The target was a DUF4279 domain-containing protein from Paenibacillus: MSITGNCSLNISSTNLDFDLLGKLNLTPTSVVGKGDFLTSKRKALYDVWIFEIQITNTFPLNNALESIAGHLSNVRHELSSLKSRYDVSLNCYLRSDYAQMGIDIAPEILKSIAELELGLQIHILSFGGVDS

The starting antibody Fv, numbered sequentially along each chain (H: heavy, L: light; target residues unprefixed), was: VH: DVQLQESGPSLVKPSQTLSLTCSVTGDSIKYYEYSWIRKFPGNRLEYMGYVMDNGNTYYNPSLKSRISITRDTSKNQYYLDLNSVTTEDTATYYCANNGIKYWGQGTLVTVSA VL: DIVLTQSPATLSVTPGNSVSLSCRASQSVYKLFHWYQQKSHESPRLLIKYAKTLESGIPSRFSGSGSGTDFTLSINSVETEDFGMYFCQQQKQKLPTFGGGTKLEIK

Predicted starting complex, target first:
Amino acid sequence: MSITGNCSLNISSTNLDFDLLGKLNLTPTSVVGKGDFLTSKRKALYDVWIFEIQITNTFPLNNALESIAGHLSNVRHELSSLKSRYDVSLNCYLRSDYAQMGIDIAPEILKSIAELELGLQIHILSFGGVDS
Amino acid sequence: DVQLQESGPSLVKPSQTLSLTCSVTGDSIKYYEYSWIRKFPGNRLEYMGYVMDNGNTYYNPSLKSRISITRDTSKNQYYLDLNSVTTEDTATYYCANNGIKYWGQGTLVTVSA
Amino acid sequence: DIVLTQSPATLSVTPGNSVSLSCRASQSVYKLFHWYQQKSHESPRLLIKYAKTLESGIPSRFSGSGSGTDFTLSINSVETEDFGMYFCQQQKQKLPTFGGGTKLEIK
Repeated sequence: MSITGNCSLNISSTNLDFDLLGKLNLTPTSVVGKGDFLTSKRKALYDVWIFEIQITNTFPLNNALESIAGHLSNVRHELSSLKSRYDVSLNCYLRSDYAQMGIDIAPEILKSIAELELGLQIHILSFGGVDS
Repeated sequence: DVQLQESGPSLVKPSQTLSLTCSVTGDSIKYYEYSWIRKFPGNRLEYMGYVMDNGNTYYNPSLKSRISITRDTSKNQYYLDLNSVTTEDTATYYCANNGIKYWGQGTLVTVSA
Repeated sequence: DIVLTQSPATLSVTPGNSVSLSCRASQSVYKLFHWYQQKSHESPRLLIKYAKTLESGIPSRFSGSGSGTDFTLSINSVETEDFGMYFCQQQKQKLPTFGGGTKLEIK
């Protein structure tokens, strides 16, 4: 039984400078451009840049967080500049087939996220089933 | 700055596995993912996939059953394995860093009997 | 997949004249769009990133314009070293795709 989902670095603004975001040396997993249709009747009001790492049985939450935080530590100045301009957040979306899940975040990873001055948002979906 | 260089065989027989190495030098610590791209005869470019320093991969769906991209971060090397090749896999193979900003020199691989 | 269609396939020009190369995307790529130059027996070289931002070290005679689906690479006063292949590329989706290329050749 495993926890699946993703962790992502999300950056949003009414007008993102994608060249500046490129200085993070991360290829975005997805981009929503302002004016993109979200539905047949709604257009996006913001640019949203998303870099996402999947959580799997073989690549759990700690590995995903360590990976993103470790990389961002190599581009701290660039990240700091982005944080002063844009809404920057670290988000984890966790899914479990069990009604209850436990998560463990190693002390080193928590320290790294804190030193980057990033908030960590955790979004949980538990389905309440048990299977093998 | 970053320098990338492909190496491996220039000739592979059909049904075998094509195996290439990308050696990375320079200020590569800031680049998180490395990609393989190939250029067919006739100048068509195809993005094949990437591997991240953390081991995560993404593969072009058209290649997913045949492709494997791996890395050895202690050697600053990234690898391409393409299984069950045919003559349609004859191309110049490039490695590149994230955003496809820095490209290797390219290596021609011919698949023929 | 986003298909990029480049036109013309071949463009002949006398050095000193100006040219424009076109690339059209099958769906919006917003600003996530790049131009590359590839000369014979060389690897591709990034010229323009994010539709209109000139890459460091690229001469100012190159410029890019467009957003969404229609993009143009312009070369003001073509020089002899500019002859070669030009490719467009989108990065809006996880799978990047490339145009078929435009060959710029001496008239």

All structures and binding outcomes here were predicted by computation, and none was measured.

Trial 1 made the swap H:Tyr31Asn in CDR-H1. Predicted binding was about the same, and the starting design remained the parent, the best design so far. The tyrosine had rested against target Asn25, whereas asparagine found no lasting partner. Nearby, H:Tyr32 traded Leu26, Phe51 and Ser67 for Asn74, and H:Glu33 gained a hydrogen bond to the Thr27 backbone, which may have offset the losses.

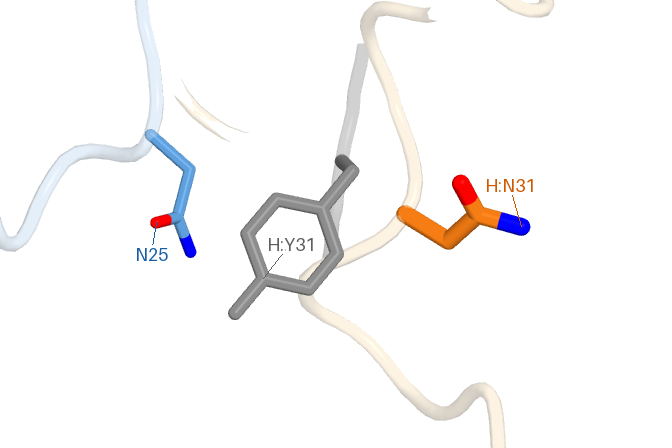
H:Tyr31Asn beside target Asn25, with the old side chain in gray, the new one in orange and the target in blue. The close-ups each come from a single predicted structure, whose polar contacts are dashed; some don't hold up in repeat predictions, and the text doesn't count them.

Trial 2 introduced L:Pro96Leu in CDR-L3. The modelled interaction got stronger, and this variant became the parent. Neither residue held a steady contact with the target, but H:Asn98 gained a hydrogen bond to Thr27. The benefit was probably indirect, perhaps because removing proline's backbone constraint let neighbouring loops settle differently.

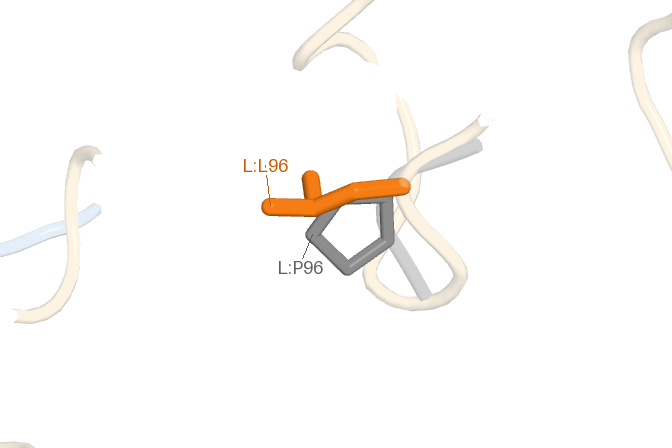
L:Pro96Leu, with no target residue near enough to be drawn.

Trial 3 combined H:Ile29Val + H:Asn98Glu + H:Gly99Asn + L:Tyr30Gly. Predicted binding was far weaker, and the variant could not be placed reliably on the target. In the parent, H:Asn98 and the H:Gly99 backbone in CDR-H3 hydrogen-bonded to Thr27, while L:Tyr30 in CDR-L1 lay against Phe18, Gly33 and Asp47. Disturbing both patches at once may have been too much, though no single swap could be blamed.

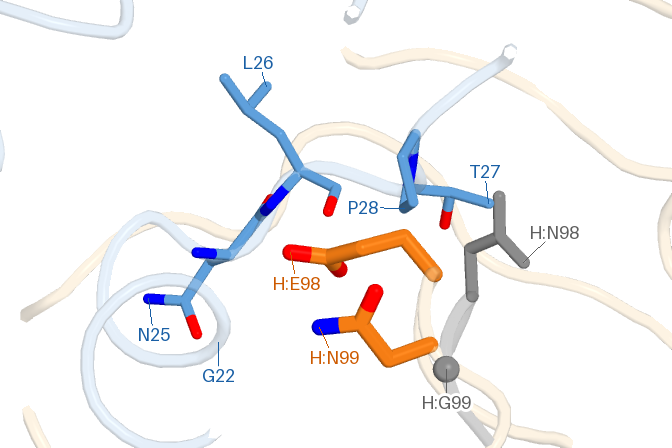
H:Asn98Glu + H:Gly99Asn near target Gly22, Asn25, Leu26, Thr27 and Pro28.

Trial 4 tested H:Tyr31Val, and the modelled interaction got weaker. Valine gave up the contact with Asn25, H:Tyr32 left Ile53, and H:Asn98 lost its bond to Thr27. Asparagine had also given up Asn25 at no evident cost, so that loss alone did not explain the result. The β-branched valine may have unsettled its neighbours.

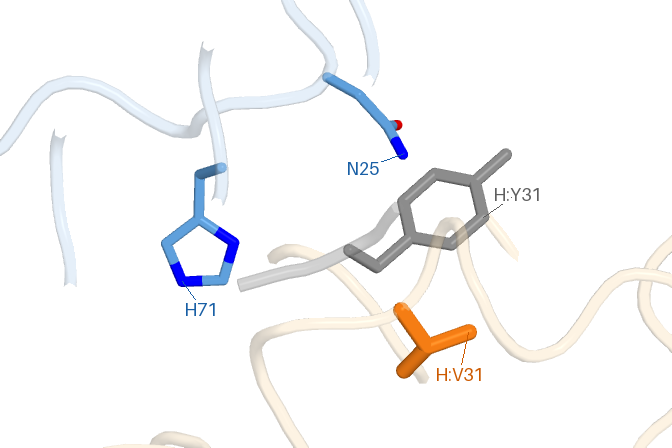
H:Tyr31Val with target Asn25 and His71.

Trial 5 paired L:Lys31Tyr + L:Tyr50Phe, which left predicted binding much weaker. In the parent, L:Lys31 in CDR-L1 hydrogen-bonded to Asn15 and touched Phe18, and L:Tyr50 in CDR-L2 lay against Phe18 and Asp19. The swaps removed a positive charge and a hydroxyl near an acidic residue, a plausible cost, but the variant had no trustworthy pose in which to check this.

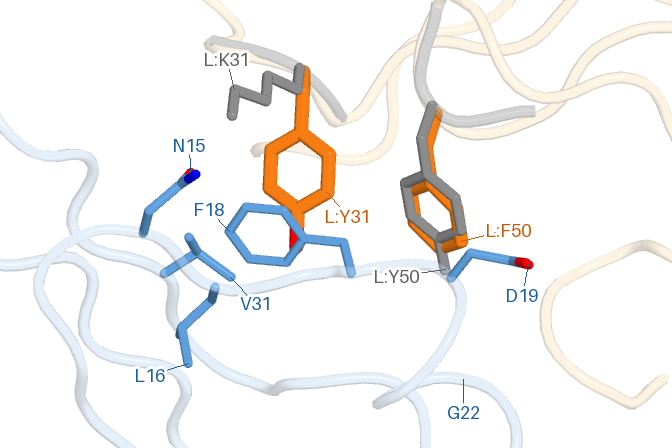
L:Lys31Tyr + L:Tyr50Phe laid onto the parent's pose, near target Asn15, Phe18 and Asp19.

Trial 6 made L:Lys92Tyr in CDR-L3. Binding was predicted to be weaker than the parent's. Lysine had formed a salt bridge with Asp36 and a hydrogen bond to the Val31 backbone, while tyrosine offered only a hydrogen bond to Asp36. A neutral hydroxyl was apparently a poor substitute for a positive charge opposite this carboxylate.

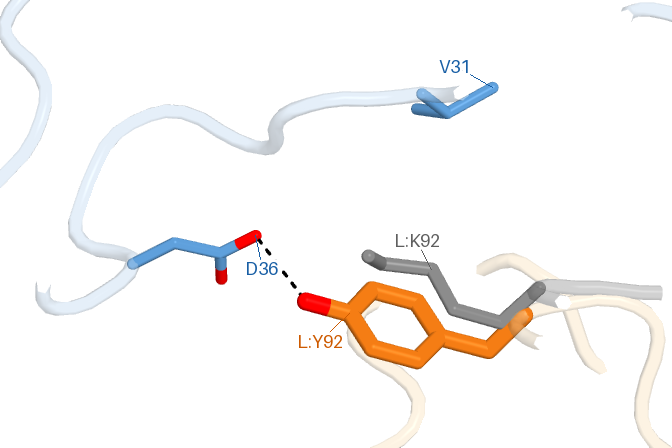
L:Lys92Tyr with target Val31 and Asp36.

Trial 7 joined H:Asn54Leu + L:Lys94Gln. Predicted binding was stronger, and both swaps were carried forward. In CDR-H2, asparagine had touched only Phe59, whereas leucine also reached Glu66 and Ser67 on the adjoining helix. In CDR-L3, glutamine kept the packing against Thr29 and added a main-chain hydrogen bond with it. The pose shifted, taking H:Tyr31 from Asn25 to Gly70 and His71, and H:Tyr32 away from Leu26 and Phe51. Nonpolar cover for Phe59 and the new backbone pairing could each have helped.

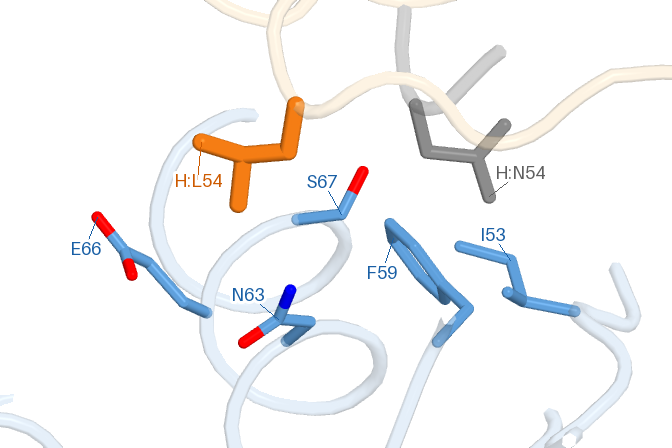
H:Asn54Leu among target Ile53, Phe59, Asn63, Glu66 and Ser67.

With H:Tyr32Asn + H:Gly99Lys in trial 8, the modelled interaction got weaker. H:Tyr32 had leaned on Asn25, and its replacement hydrogen-bonded to His71 instead. Where glycine had only grazed Thr27, lysine touched Gly22 and bonded to its backbone. However, H:Tyr31 lost Gly70, H:Leu54 lost Glu66 and H:Asn56 lost Ile53, suggesting that the new polar bonds did not repay the lost packing.

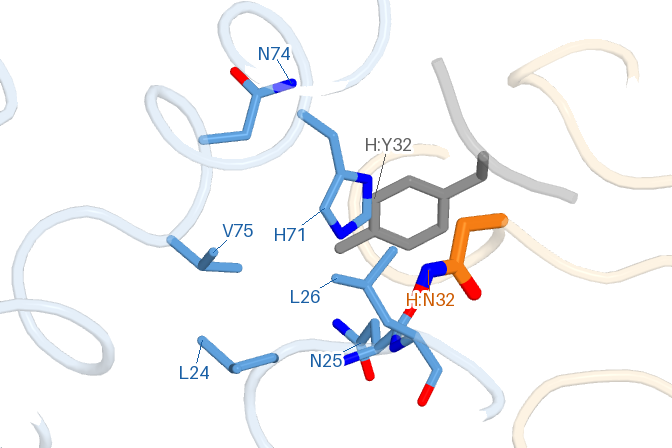
H:Tyr32Asn near target Asn25, Leu26, His71 and Asn74.

Trial 9 combined H:Asp53Asn + H:Gly99Arg + L:Tyr30Leu + L:Leu95Pro. The modelled interaction got stronger, making this the new parent. H:Asp53 had lacked a stable partner, but asparagine sat against Ser67 and hydrogen-bonded to its side chain and backbone, plausibly because an amide can donate hydrogen bonds where a carboxylate cannot. L:Leu30 gave up the tyrosine's bond to Asp47, kept Phe18 and Gly33, and added nonpolar contact with Val31.

H:Arg99 only brushed Gly22, Lys23 and Asn25, and L:Pro95, like the leucine before it, made no steady contact. Elsewhere, L:Thr53 gained a bond to Asp19 and L:Gln93 met Ser30, while H:Tyr31 and H:Asn56 lost some packing. The credit could not be divided among the swaps.

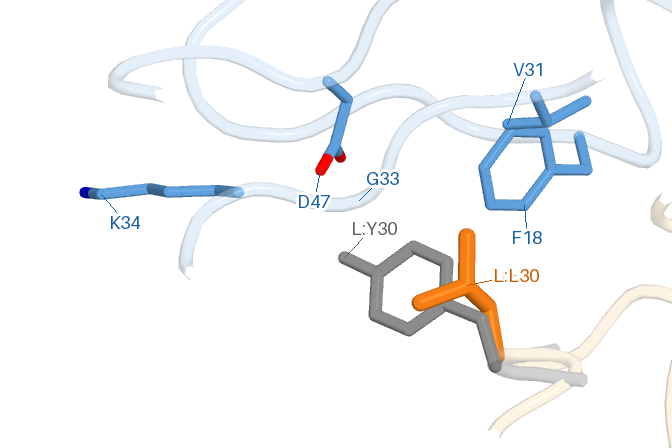
L:Tyr30Leu with target Phe18, Val31, Gly33, Lys34 and Asp47.

Trial 10 tested H:Asn53Arg + L:Leu32His. Predicted binding was far weaker, with no dependable placement of the antibody. The parent used H:Asn53 to hold Ser67 and L:Leu32, in CDR-L1, to cover Phe18 and Val31. Arginine may have been too long for the first site, or histidine too polar for the second.

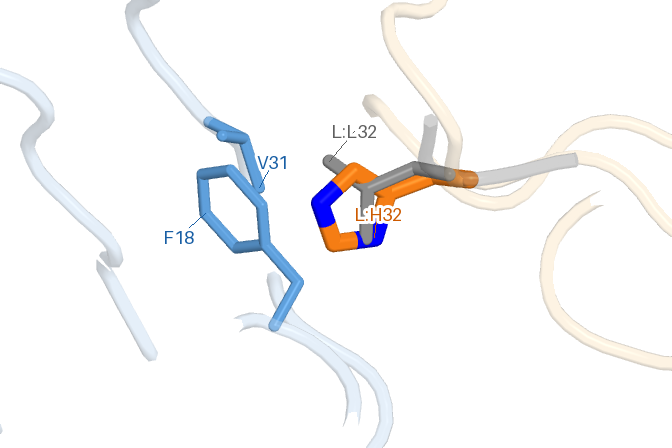
L:Leu32His beside target Phe18 and Val31.

In trial 11, L:Leu32Pro + L:Thr53Lys made the modelled interaction weaker. Proline kept Phe18 but no longer reached Val31, and L:Gln91 lost Pro28. In CDR-L2, lysine replaced threonine's hydrogen bond to Asp19 with a salt bridge. That charge pair seemingly could not make up for thinner cover of the hydrophobic patch, although neither swap was tried alone.

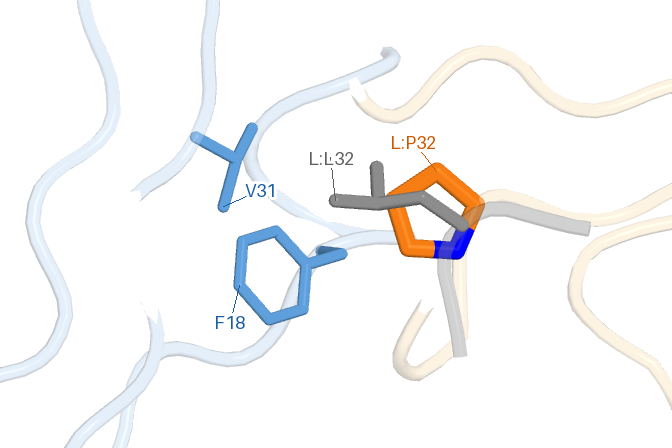
L:Leu32Pro with target Phe18 and Val31.

Trial 12 paired H:Asn53Thr + L:Leu32Val, and predicted binding was much weaker. Threonine lost the hold on Ser67, and valine, shorter than leucine, touched Phe18 but not Val31. The antibody also shifted, separating H:Tyr32 and H:Asn98 from Asn25 and H:Leu54 from Phe59. The parent's side chains may have provided the reach needed to seat both antibody chains together.

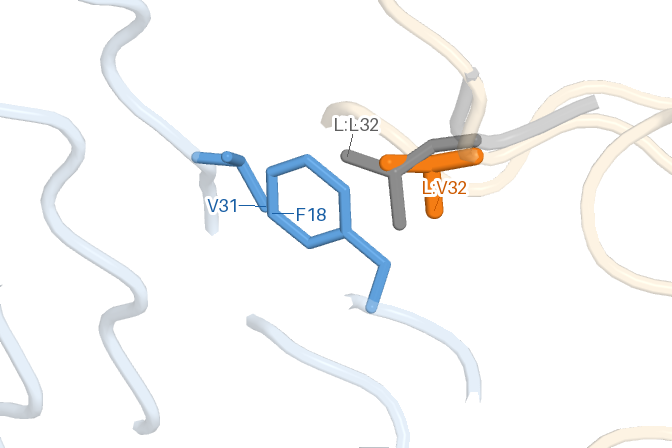
L:Leu32Val next to target Phe18 and Val31.

Trial 13 introduced H:Glu33Tyr + L:Leu32Pro + L:Tyr50Phe + L:Lys92Tyr. The modelled interaction got far weaker, and no convincing pose emerged. The swaps removed the glutamate that bonded to Thr27, the leucine over Phe18 and Val31, a hydroxyl near Asp19 and the lysine paired with Asp36. Each light-chain swap had already appeared in a variant with weaker predicted binding, so the effect of H:Glu33Tyr remained unclear.

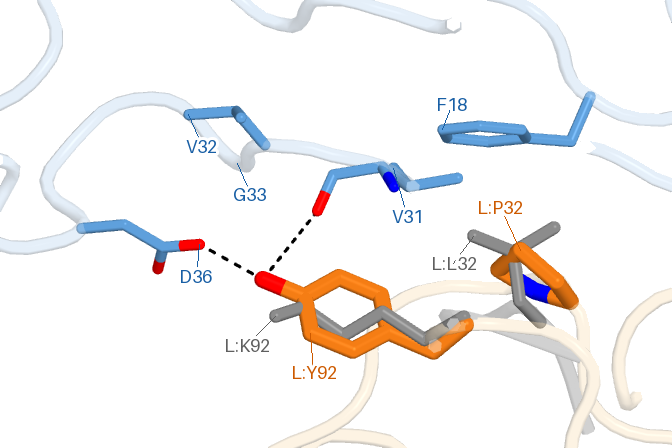
L:Lys92Tyr + L:Leu32Pro near target Phe18, Val31, Val32, Gly33 and Asp36.

Trial 14 combined H:Tyr31Asn + H:Glu33Ser + H:Arg99Gln + L:Gln94Asn, giving weaker predicted binding. H:Glu33 had lain against Leu26 and Thr27 and bonded to the latter's side chain and backbone, and serine kept none of this. H:Asn31 only skimmed His71 and Asn74, which the tyrosine had engaged, while L:Asn94 retained the backbone bond to Thr29 without the packing. H:Gln99 gained a bond to Asn25 and H:Asn98 rearranged its bonds, but these apparently did not offset the shortened side chains.

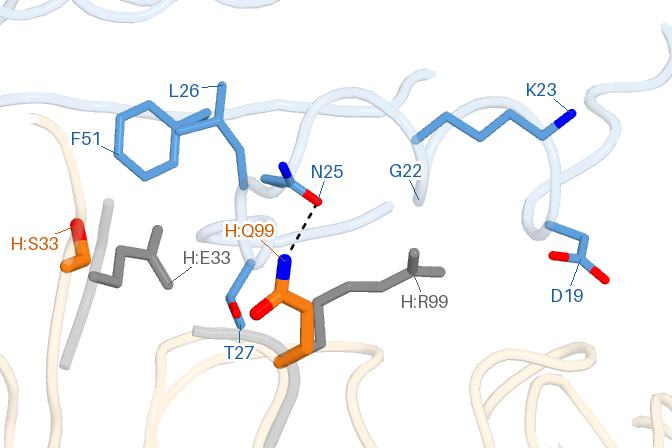
H:Glu33Ser + H:Arg99Gln with target Gly22, Asn25, Leu26 and Thr27.

Trial 15 made H:Asn56Glu in CDR-H2. Binding was predicted to be far weaker. Glutamate kept the contact with Phe59 and the bond to Ser67, and even added Ile53. Yet H:Asn53 lost its packing on Ser67 and its bond to that residue's backbone, and H:Asn98 lost its bond to Asn25. A longer, charged side chain beside nonpolar residues may have been costly to strip of water and may have displaced its neighbour.

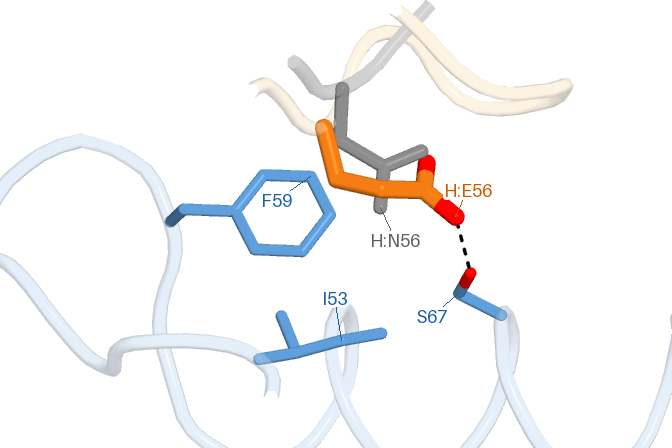
H:Asn56Glu among target Ile53, Phe59 and Ser67.

Trial 16 tested H:Tyr50Arg + H:Met52Leu in CDR-H2, and the modelled interaction got weaker. Tyrosine had scarcely reached Phe51, and arginine lay against Thr27 instead. Leucine preserved methionine's contact with Phe51. Meanwhile, H:Glu33 stopped packing against Leu26 and Thr27, and H:Tyr32 left Asn25. Arginine may have crowded the glutamate, though a cost from leucine could not be excluded.

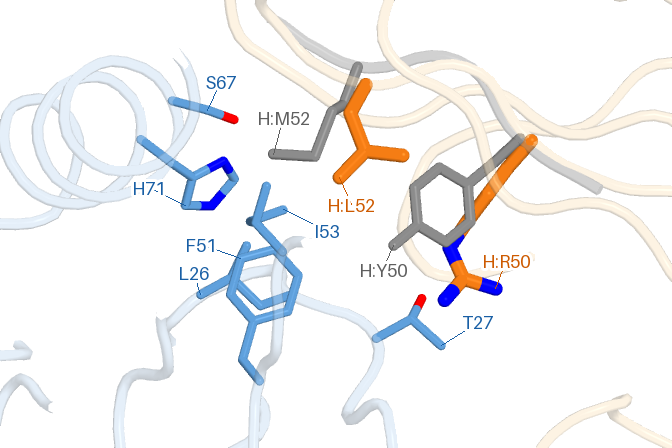
H:Met52Leu + H:Tyr50Arg near target Leu26, Thr27, Phe51 and Ile53.

The best design overall came from trial 9 and carried H:Asp53Asn + H:Asn54Leu + H:Gly99Arg + L:Tyr30Leu + L:Lys94Gln + L:Leu95Pro + L:Pro96Leu. Its interface was modelled with confidence, and its predicted binding was far stronger than the starting design's.

Its sequence was: VH: DVQLQESGPSLVKPSQTLSLTCSVTGDSIKYYEYSWIRKFPGNRLEYMGYVMNLGNTYYNPSLKSRISITRDTSKNQYYLDLNSVTTEDTATYYCANNRIKYWGQGTLVTVSA VL: DIVLTQSPATLSVTPGNSVSLSCRASQSVLKLFHWYQQKSHESPRLLIKYAKTLESGIPSRFSGSGSGTDFTLSINSVETEDFGMYFCQQQKQQPLTFGGGTKLEIK

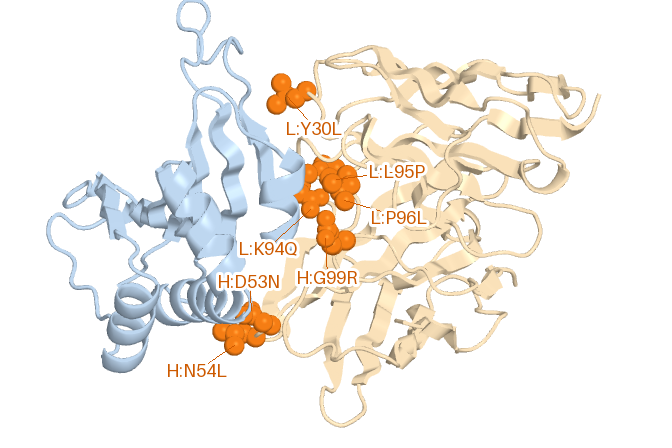
The whole final complex, with the target in pale blue, the binder in pale orange and side chains that differ from the start as orange spheres.

On the light chain, the predictions favored nonpolar side chains long enough to cover both Phe18 and Val31, as L:Leu30 and L:Leu32 did. Around that patch, they favored a positive charge at L:Lys92 for Asp36, with L:Tyr50 and L:Thr53 beside Asp19. CDR-L3 ran along target Thr27 to Val31, pairing backbone to backbone through L:Lys92 and L:Gln94.

On the heavy chain, the favored design placed the aromatic H:Tyr31 and H:Tyr32 by His71 and Asn74, and the hydrogen-bonding H:Glu33 and H:Asn98 at Thr27 and Asn25, respectively. Hydrophobic H:Met52 and H:Leu54 covered Phe51 and Phe59, while the neutral amides of H:Asn53 and H:Asn56 held Ser67.

The predictions argued most directly against H:Asn56Glu, L:Lys92Tyr and H:Tyr31Val, each tried alone. They also disfavored every variant that replaced L:Leu32, H:Glu33 or H:Asn53, although those swaps always came with others. A new hydrogen bond or salt bridge often failed to strengthen predicted binding when existing packing was lost alongside it.